# Tuning an antibody Fv against a small Chaetomiaceae protein

The target is a protein, or possibly one domain of a protein, from the fungal family Chaetomiaceae. Its binding site is mostly helical, with aromatic and aliphatic side chains bordered by charged ones.

Target sequence: MSRRNVLDFADQFVPFVPVAVQAHHLVNHLLQSGCDWGRLYGEALRGWFLANHGSDEERWFDAIISELKWRG

Starting Fv: VH: QVKLVESGGGVVQPGRSLRLSCEASGFTISKYDIHWVRQAPGKGLEWVAVIPGNGDEKYYADSVKGRFTISRDNSKNTVFMQMDSLRAEDTAVYYCHRYEIDGGQLIPYWGQGTLVTVSS VL: DIQMTQSPSTLSASVGDRVTITCRASQSIGNTLAWYQQKAGKAPKLLIYKASYLASGVPSRFSGSGSETDFTLTISSLQPDDVATYYCQQSYSYTWTFGQGTKVEIK

Binder residues are always marked heavy or light, and unmarked ones belong to the target. Numbering is sequential along each chain, not an antibody scheme. All structures and outcomes here are computed, and none is confirmed by experiment.

At the start, heavy CDR3 lies against L45, W48, F49 and I65 and forms salt bridges with K69. Heavy CDR1 covers W37 and Y41, while the light chain meets the stretch from R46 to E58. Each mutant is compared with the parent, meaning the best design so far.

## The heavy loops and light CDR2

Heavy Y32N with heavy G104I is predicted to disfavor binding. In the parent, the tyrosine rests on Y41 and the glycine makes a backbone hydrogen bond with D62. Losing a ring or stiffening heavy CDR3 could each hurt, but the mutant has no reliable pose to show which.

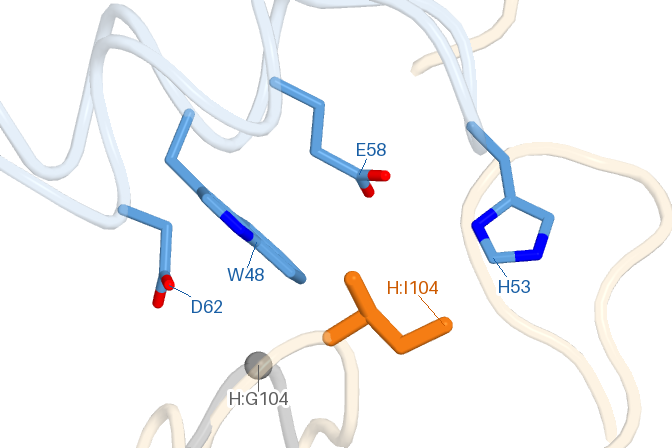
Heavy G104I near W48, H53, E58 and D62, with the old residue gray, the new one orange and target residues blue. In every panel, a dashed line is a polar contact in that particular model; the description keeps to bonds found in a majority of the models.

Predicted binding strength for heavy D102W plus light K50I is lower than for the parent. Both mutations remove a salt-bridging charge: heavy D102 pairs with K69, and light K50 with E58. That lysine also lies against W48 and F49 and hydrogen-bonds to the backbone of W48 and A51, bonds an isoleucine side chain cannot make.

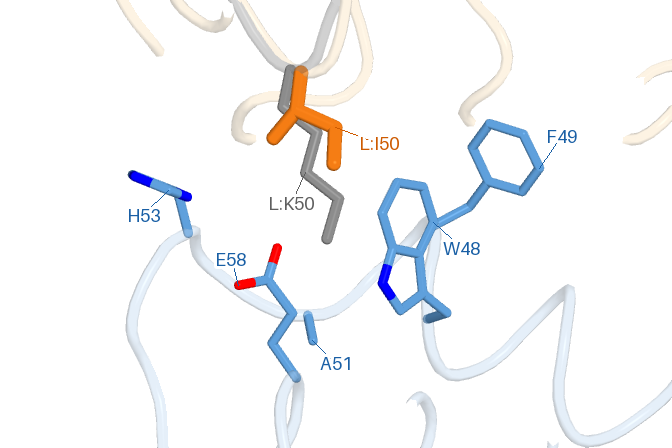
Light K50I, overlaid on the parent's pose, among W48, F49, A51, H53 and E58.

As for heavy N54L with light Y94K, the Fv is expected to bind about as well as before. The leucine settles against R39, which the asparagine only grazes, while the lysine gives up the tyrosine's contact with R46. Gain and loss may cancel, and neither mutation is kept.

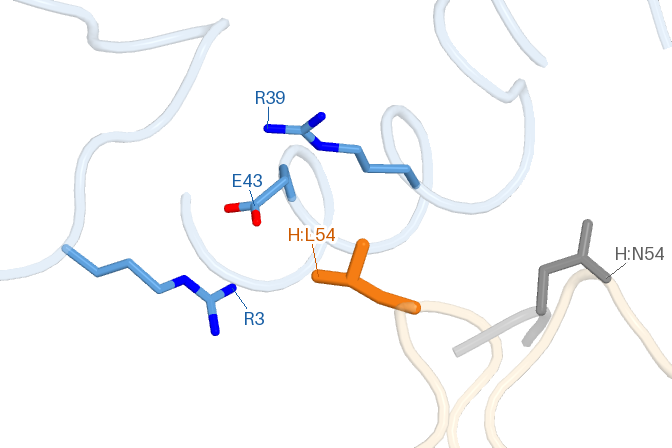
Heavy N54L near R3, R39 and E43, with the parent overlaid on the mutant's pose.

Once heavy I101T and light Y49F are introduced, the modelled interaction stays about as strong. Both positions still touch W48, so the framework tyrosine's hydroxyl looks dispensable. Threonine keeps the backbone bond to K69 but loses L45 and I65. The heavy D102 salt bridge and heavy G104 hydrogen bond also go, perhaps offset by heavy L106 reaching W48. The parent stays.

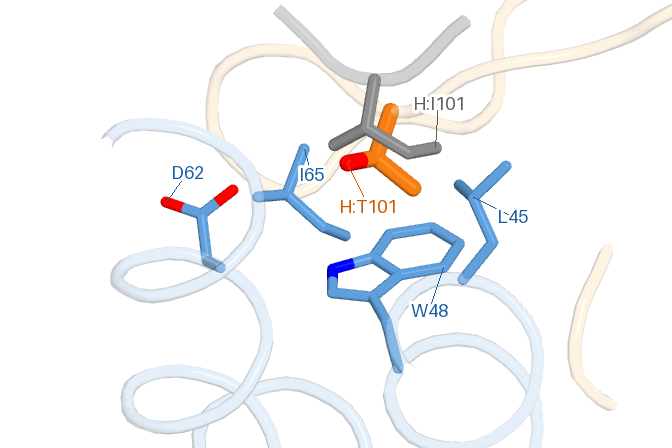
Heavy I101T beside L45, W48, D62 and I65.

Combining heavy K31W, heavy Y32W and light K50H gives a looser predicted hold. The two heavy positions originally cover W37 and Y41, where tryptophans may be too bulky. Histidine is shorter than lysine and mostly neutral, so it probably serves E58 poorly, though the mutant cannot be placed with confidence.

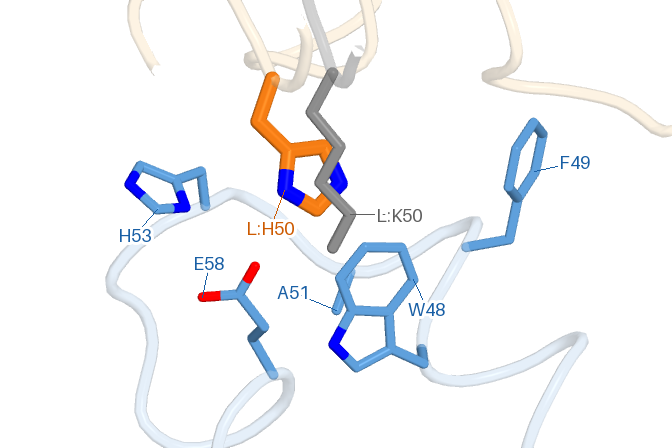
Light K50H among W48, F49, A51, H53 and E58.

Heavy N54S with heavy D56N has a roughly neutral influence on predicted binding and is not carried forward. Heavy N54 only brushes D36, G38 and R39, and heavy D56 has no stable partner. There seems little to lose here, although the new pose is uncertain.

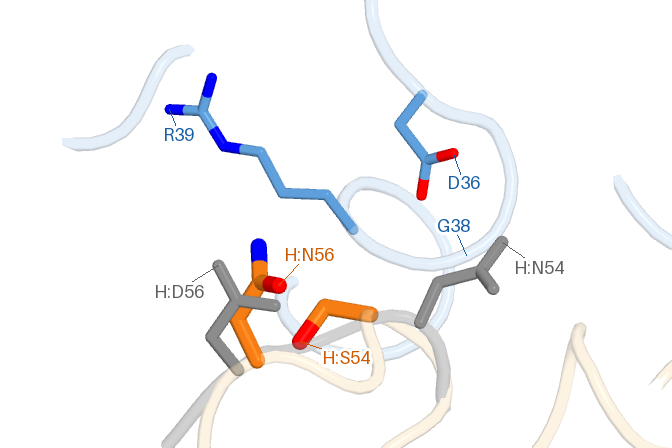
Heavy N54S and heavy D56N near D36, G38 and R39.

## Around target W48, F49 and L50

For heavy E100G plus heavy L106I, computed binding strength falls below the parent's. Glycine removes a salt bridge to K69 and may loosen the loop, while isoleucine moves the branch point of a side chain that sits on F49. Either could be responsible.

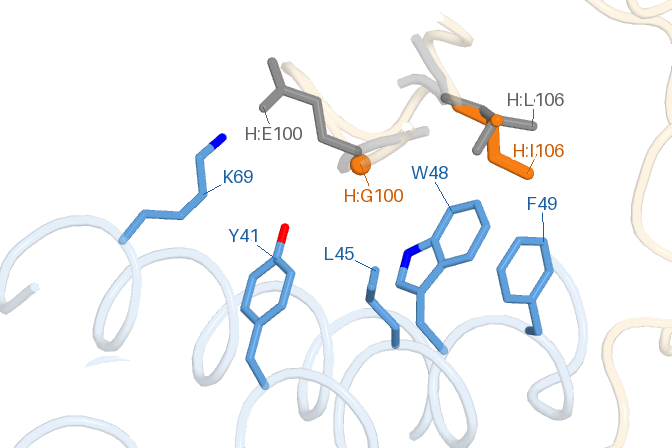
Heavy L106I and heavy E100G with Y41, L45, W48, F49 and K69.

With light T32H and light Y49W, the Fv ends up binding worse in the prediction. The original residues lie against L50 and W48, respectively. Both replacements are larger, so crowding is plausible, but no dependable pose confirms it.

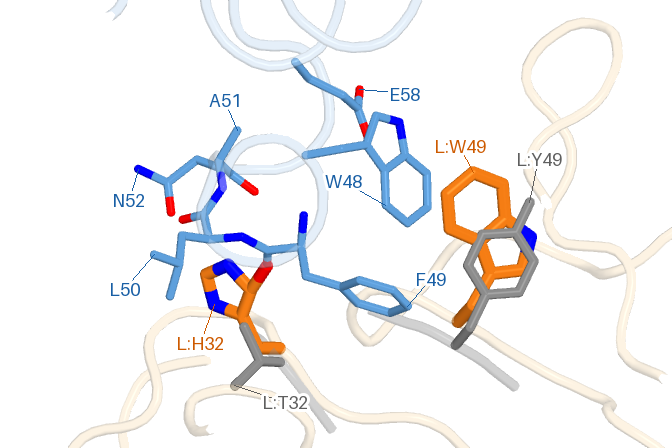
Light T32H and light Y49W near W48, F49, L50 and their neighbors.

Once heavy Y99S and light N31F go in, predicted binding is essentially unchanged. Serine gives up the tyrosine's packing on L45 and F49, and light S91 also leaves F49. In return, phenylalanine turns a glancing contact with N52 into packing, and contacts appear elsewhere with W37, Y41 and W48. This looks like an even trade, and the parent stays.

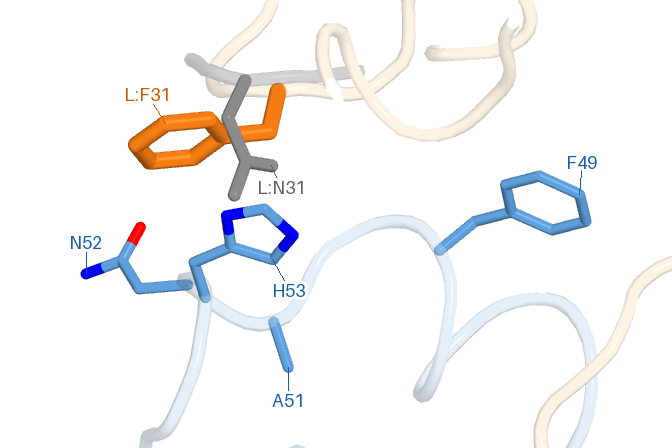
Light N31F beside F49, A51, N52 and H53.

Heavy Y99V, light T32I and light K50I together loosen the expected hold. They take a ring away from L45 and F49, add bulk beside L50 and remove the amine that pairs with E58. The mutant's placement is unresolved, and the three effects cannot be separated.

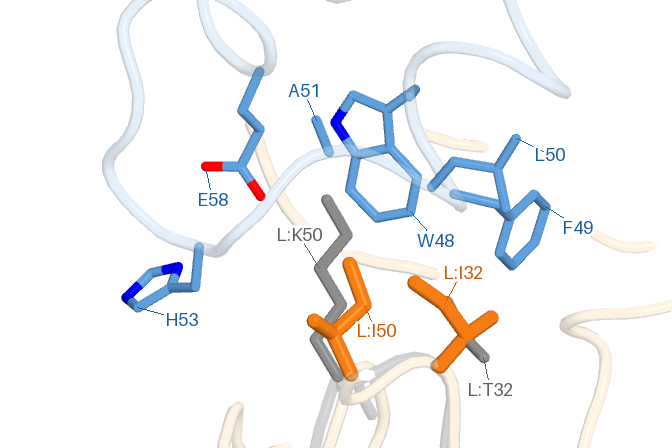
Light K50I and light T32I, overlaid on the parent's pose, near W48, F49, L50 and E58.

Heavy I101M with light K50V is computed to disfavor binding. Methionine puts a more flexible chain where isoleucine meets L45, W48 and I65, and valine cannot supply the lysine's polar bonds. Every mutant lacking light K50 fares worse, which suggests that it matters, although it is never changed alone.

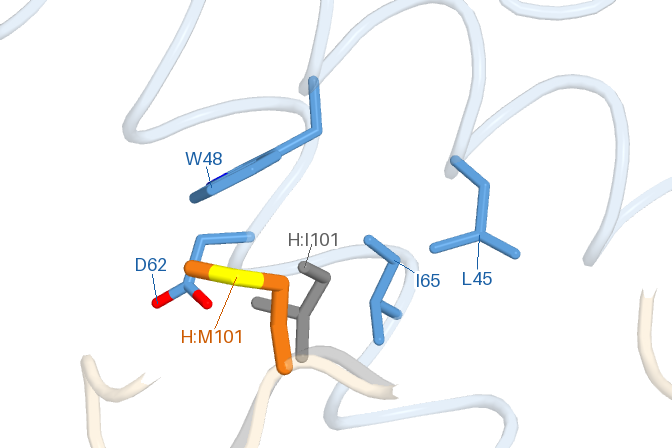
Heavy I101M, overlaid on the parent's pose, beside L45, W48, D62 and I65.

Predicted binding strength for the heavy K31R, heavy I101V and light G30R mutant is far higher than for the parent. Heavy R31 preserves the lysine's contacts with W37 and the G72 backbone. Valine, unlike the similarly shaped but polar threonine, retains L45, W48 and I65, and its backbone now bonds to Y41 as well as K69. Light R30 reaches L50, packing against it and bonding to its backbone, where glycine has no lasting contact.

Elsewhere, contacts form with W37, A51 and H53, while light S91 slips off F49 and light Y94 off R46. Longer reach and a better seated heavy CDR3 may both contribute, but no single mutation can be credited. All three pass into the new parent.

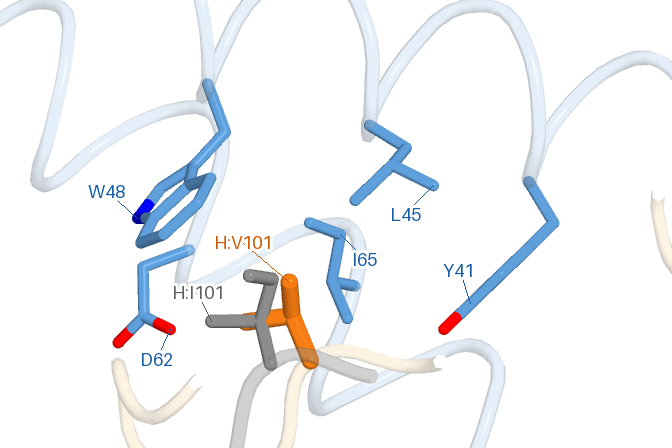
Heavy I101V among Y41, L45, W48, D62 and I65.

## Light CDR3 and heavy CDR2

As for light S91L with light W96Y, the Fv is predicted to bind better. Leucine packs against F49, which serine only skims, and the new tyrosine just reaches that ring, where tryptophan has no steady contact. Nonpolar cover for an exposed phenylalanine is a reasonable explanation. Other binder residues gain packing on R46, W48 and L50, while heavy Y99 leaves L45 and the recent bonds to Y41 and A51 disappear. Both mutations are kept.

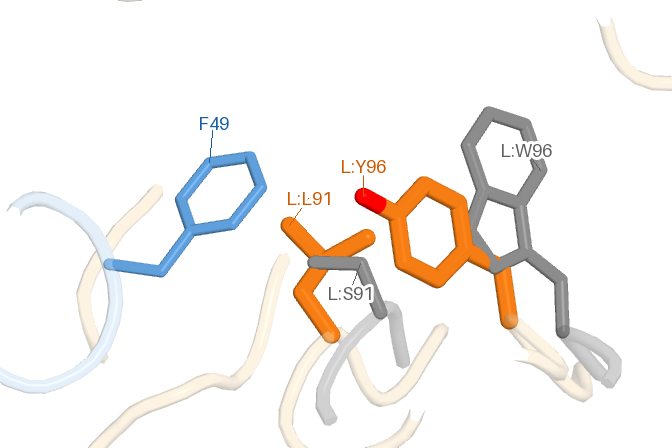
Light S91L and light W96Y around F49.

Once heavy G53A and heavy N54S are introduced, the modelled interaction is about as strong as before. Alanine firms up a faint contact with G38, and serine touches R39 instead of D36, to which the asparagine bonds in this parent. Heavy V101 regains its bond to Y41. The contacts seem merely reshuffled, and neither mutation is kept.

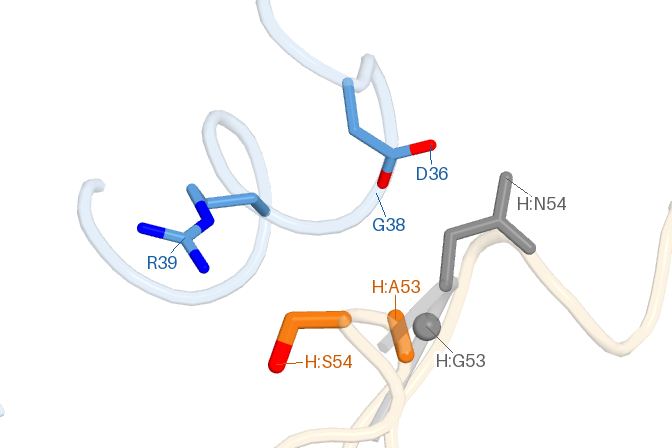
Heavy N54S and heavy G53A near D36, G38 and R39.

## Heavy CDR3 and its neighbors

Pairing heavy G104N with light Y53R tightens the predicted hold. Asparagine keeps the backbone bond to D62, adds hydrogen bonds to W48 and E58, and nestles against E58 and D62. A small amide plausibly suits this polar edge better than the isoleucine tried earlier. Arginine keeps the tyrosine's packing on H53 and adds a hydrogen bond to it, so either mutation may contribute. Both join the parent.

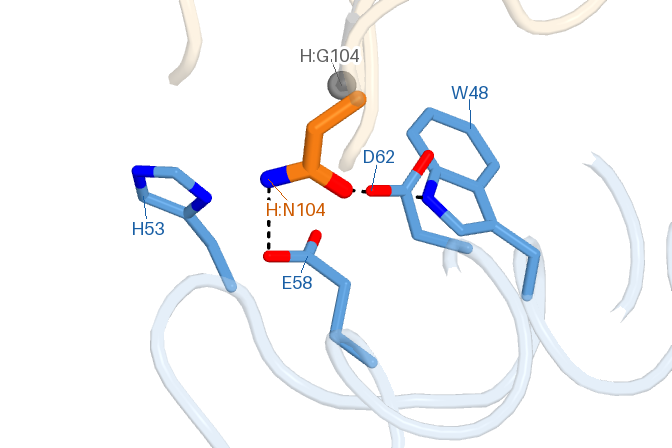
Heavy G104N among W48, H53, E58 and D62.

Heavy Y99S with heavy D102Y strongly disfavors binding in the prediction. Serine loses F49, as does light T32, and the new tyrosine merely grazes K69 where aspartate forms a salt bridge. Earlier mutants tolerate both heavy Y99S and the loss of that bridge separately, so the cost may come from combining them, from the added ring or from the changed parent.

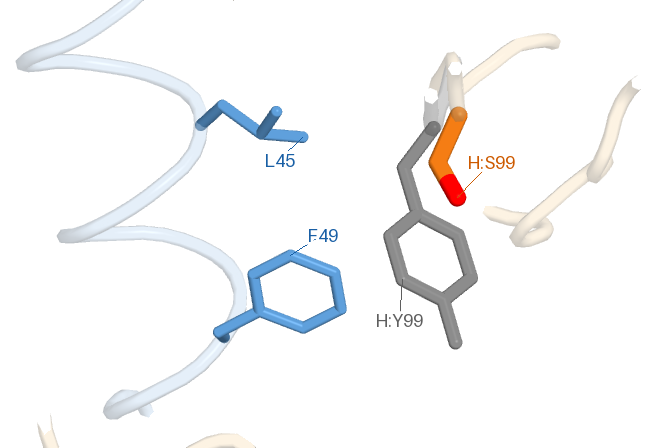
Heavy Y99S beside L45 and F49.

Computed binding strength for heavy Y32L plus heavy Q105L is about level with the parent's. Heavy L32 covers W37 and Y41 as tyrosine does, suggesting that a ring is not essential there. Heavy L105 drops a marginal contact with W48, and heavy R31 loses its bond to G72. The parent is retained.

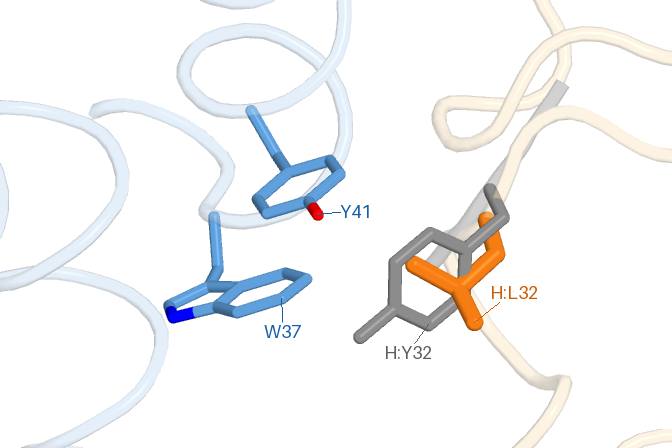
Heavy Y32L against W37 and Y41.

With heavy V101L, heavy L106R and light Y94Q, the Fv is expected to bind far worse. Leucine may overfill the valine's space by L45, W48 and I65, arginine brings a charge to the leucine's place on W48 and F49, and glutamine removes the ring lying on R46. With no trustworthy pose for the mutant, these remain inferences.

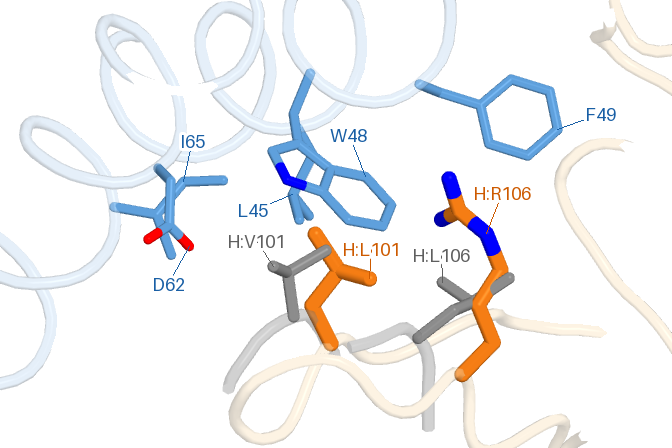
Heavy V101L and heavy L106R near L45, W48, F49, D62 and I65.

## The whole interface

The best design carries heavy K31R, heavy I101V and heavy G104N, together with light G30R, light Y53R, light S91L and light W96Y. It is predicted to bind far better than the starting Fv, with moderate confidence in the modelled interface.

Final Fv: VH: QVKLVESGGGVVQPGRSLRLSCEASGFTISRYDIHWVRQAPGKGLEWVAVIPGNGDEKYYADSVKGRFTISRDNSKNTVFMQMDSLRAEDTAVYYCHRYEVDGNQLIPYWGQGTLVTVSS VL: DIQMTQSPSTLSASVGDRVTITCRASQSIRNTLAWYQQKAGKAPKLLIYKASRLASGVPSRFSGSGSETDFTLTISSLQPDDVATYYCQQLYSYTYTFGQGTKVEIK

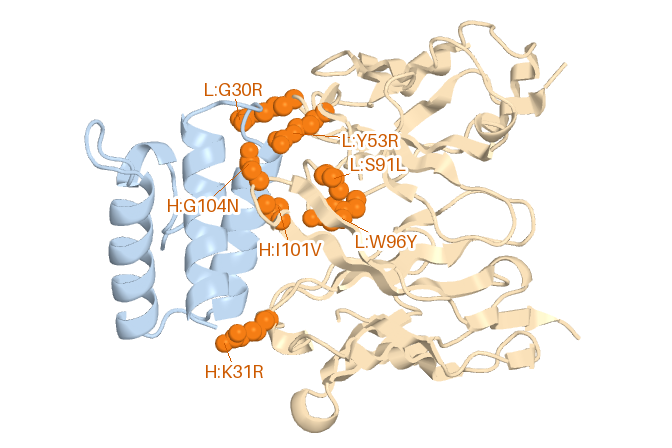
The final complex, with the target pale blue, the binder pale orange and mutated side chains as orange spheres.

The predictions favor nonpolar cover over L45, W48, F49 and I65: a compact valine at heavy 101, leucines at heavy 106 and light 91, and aromatic rings at heavy 99 and light 49. Nearby, either tyrosine or leucine at heavy 32 can cover W37 and Y41.

Around that core, they favor matched polar partners: lysine at light 50 for E58 and the target backbone, acids at heavy 100 and heavy 102 for K69, and asparagine at heavy 104 for W48, E58 and D62. Arginines at heavy 31, light 30 and light 53 accompany gains, although light R30 has no steady contact in the final model. The heavy CDR2 mutations tried make little difference.

The predictions argue against replacing light K50, removing the acids facing K69, putting a charge at heavy 106, or enlarging light 32 and light 49 together. Since every mutant combines mutations, these preferences are firmer for the combinations than for any single residue.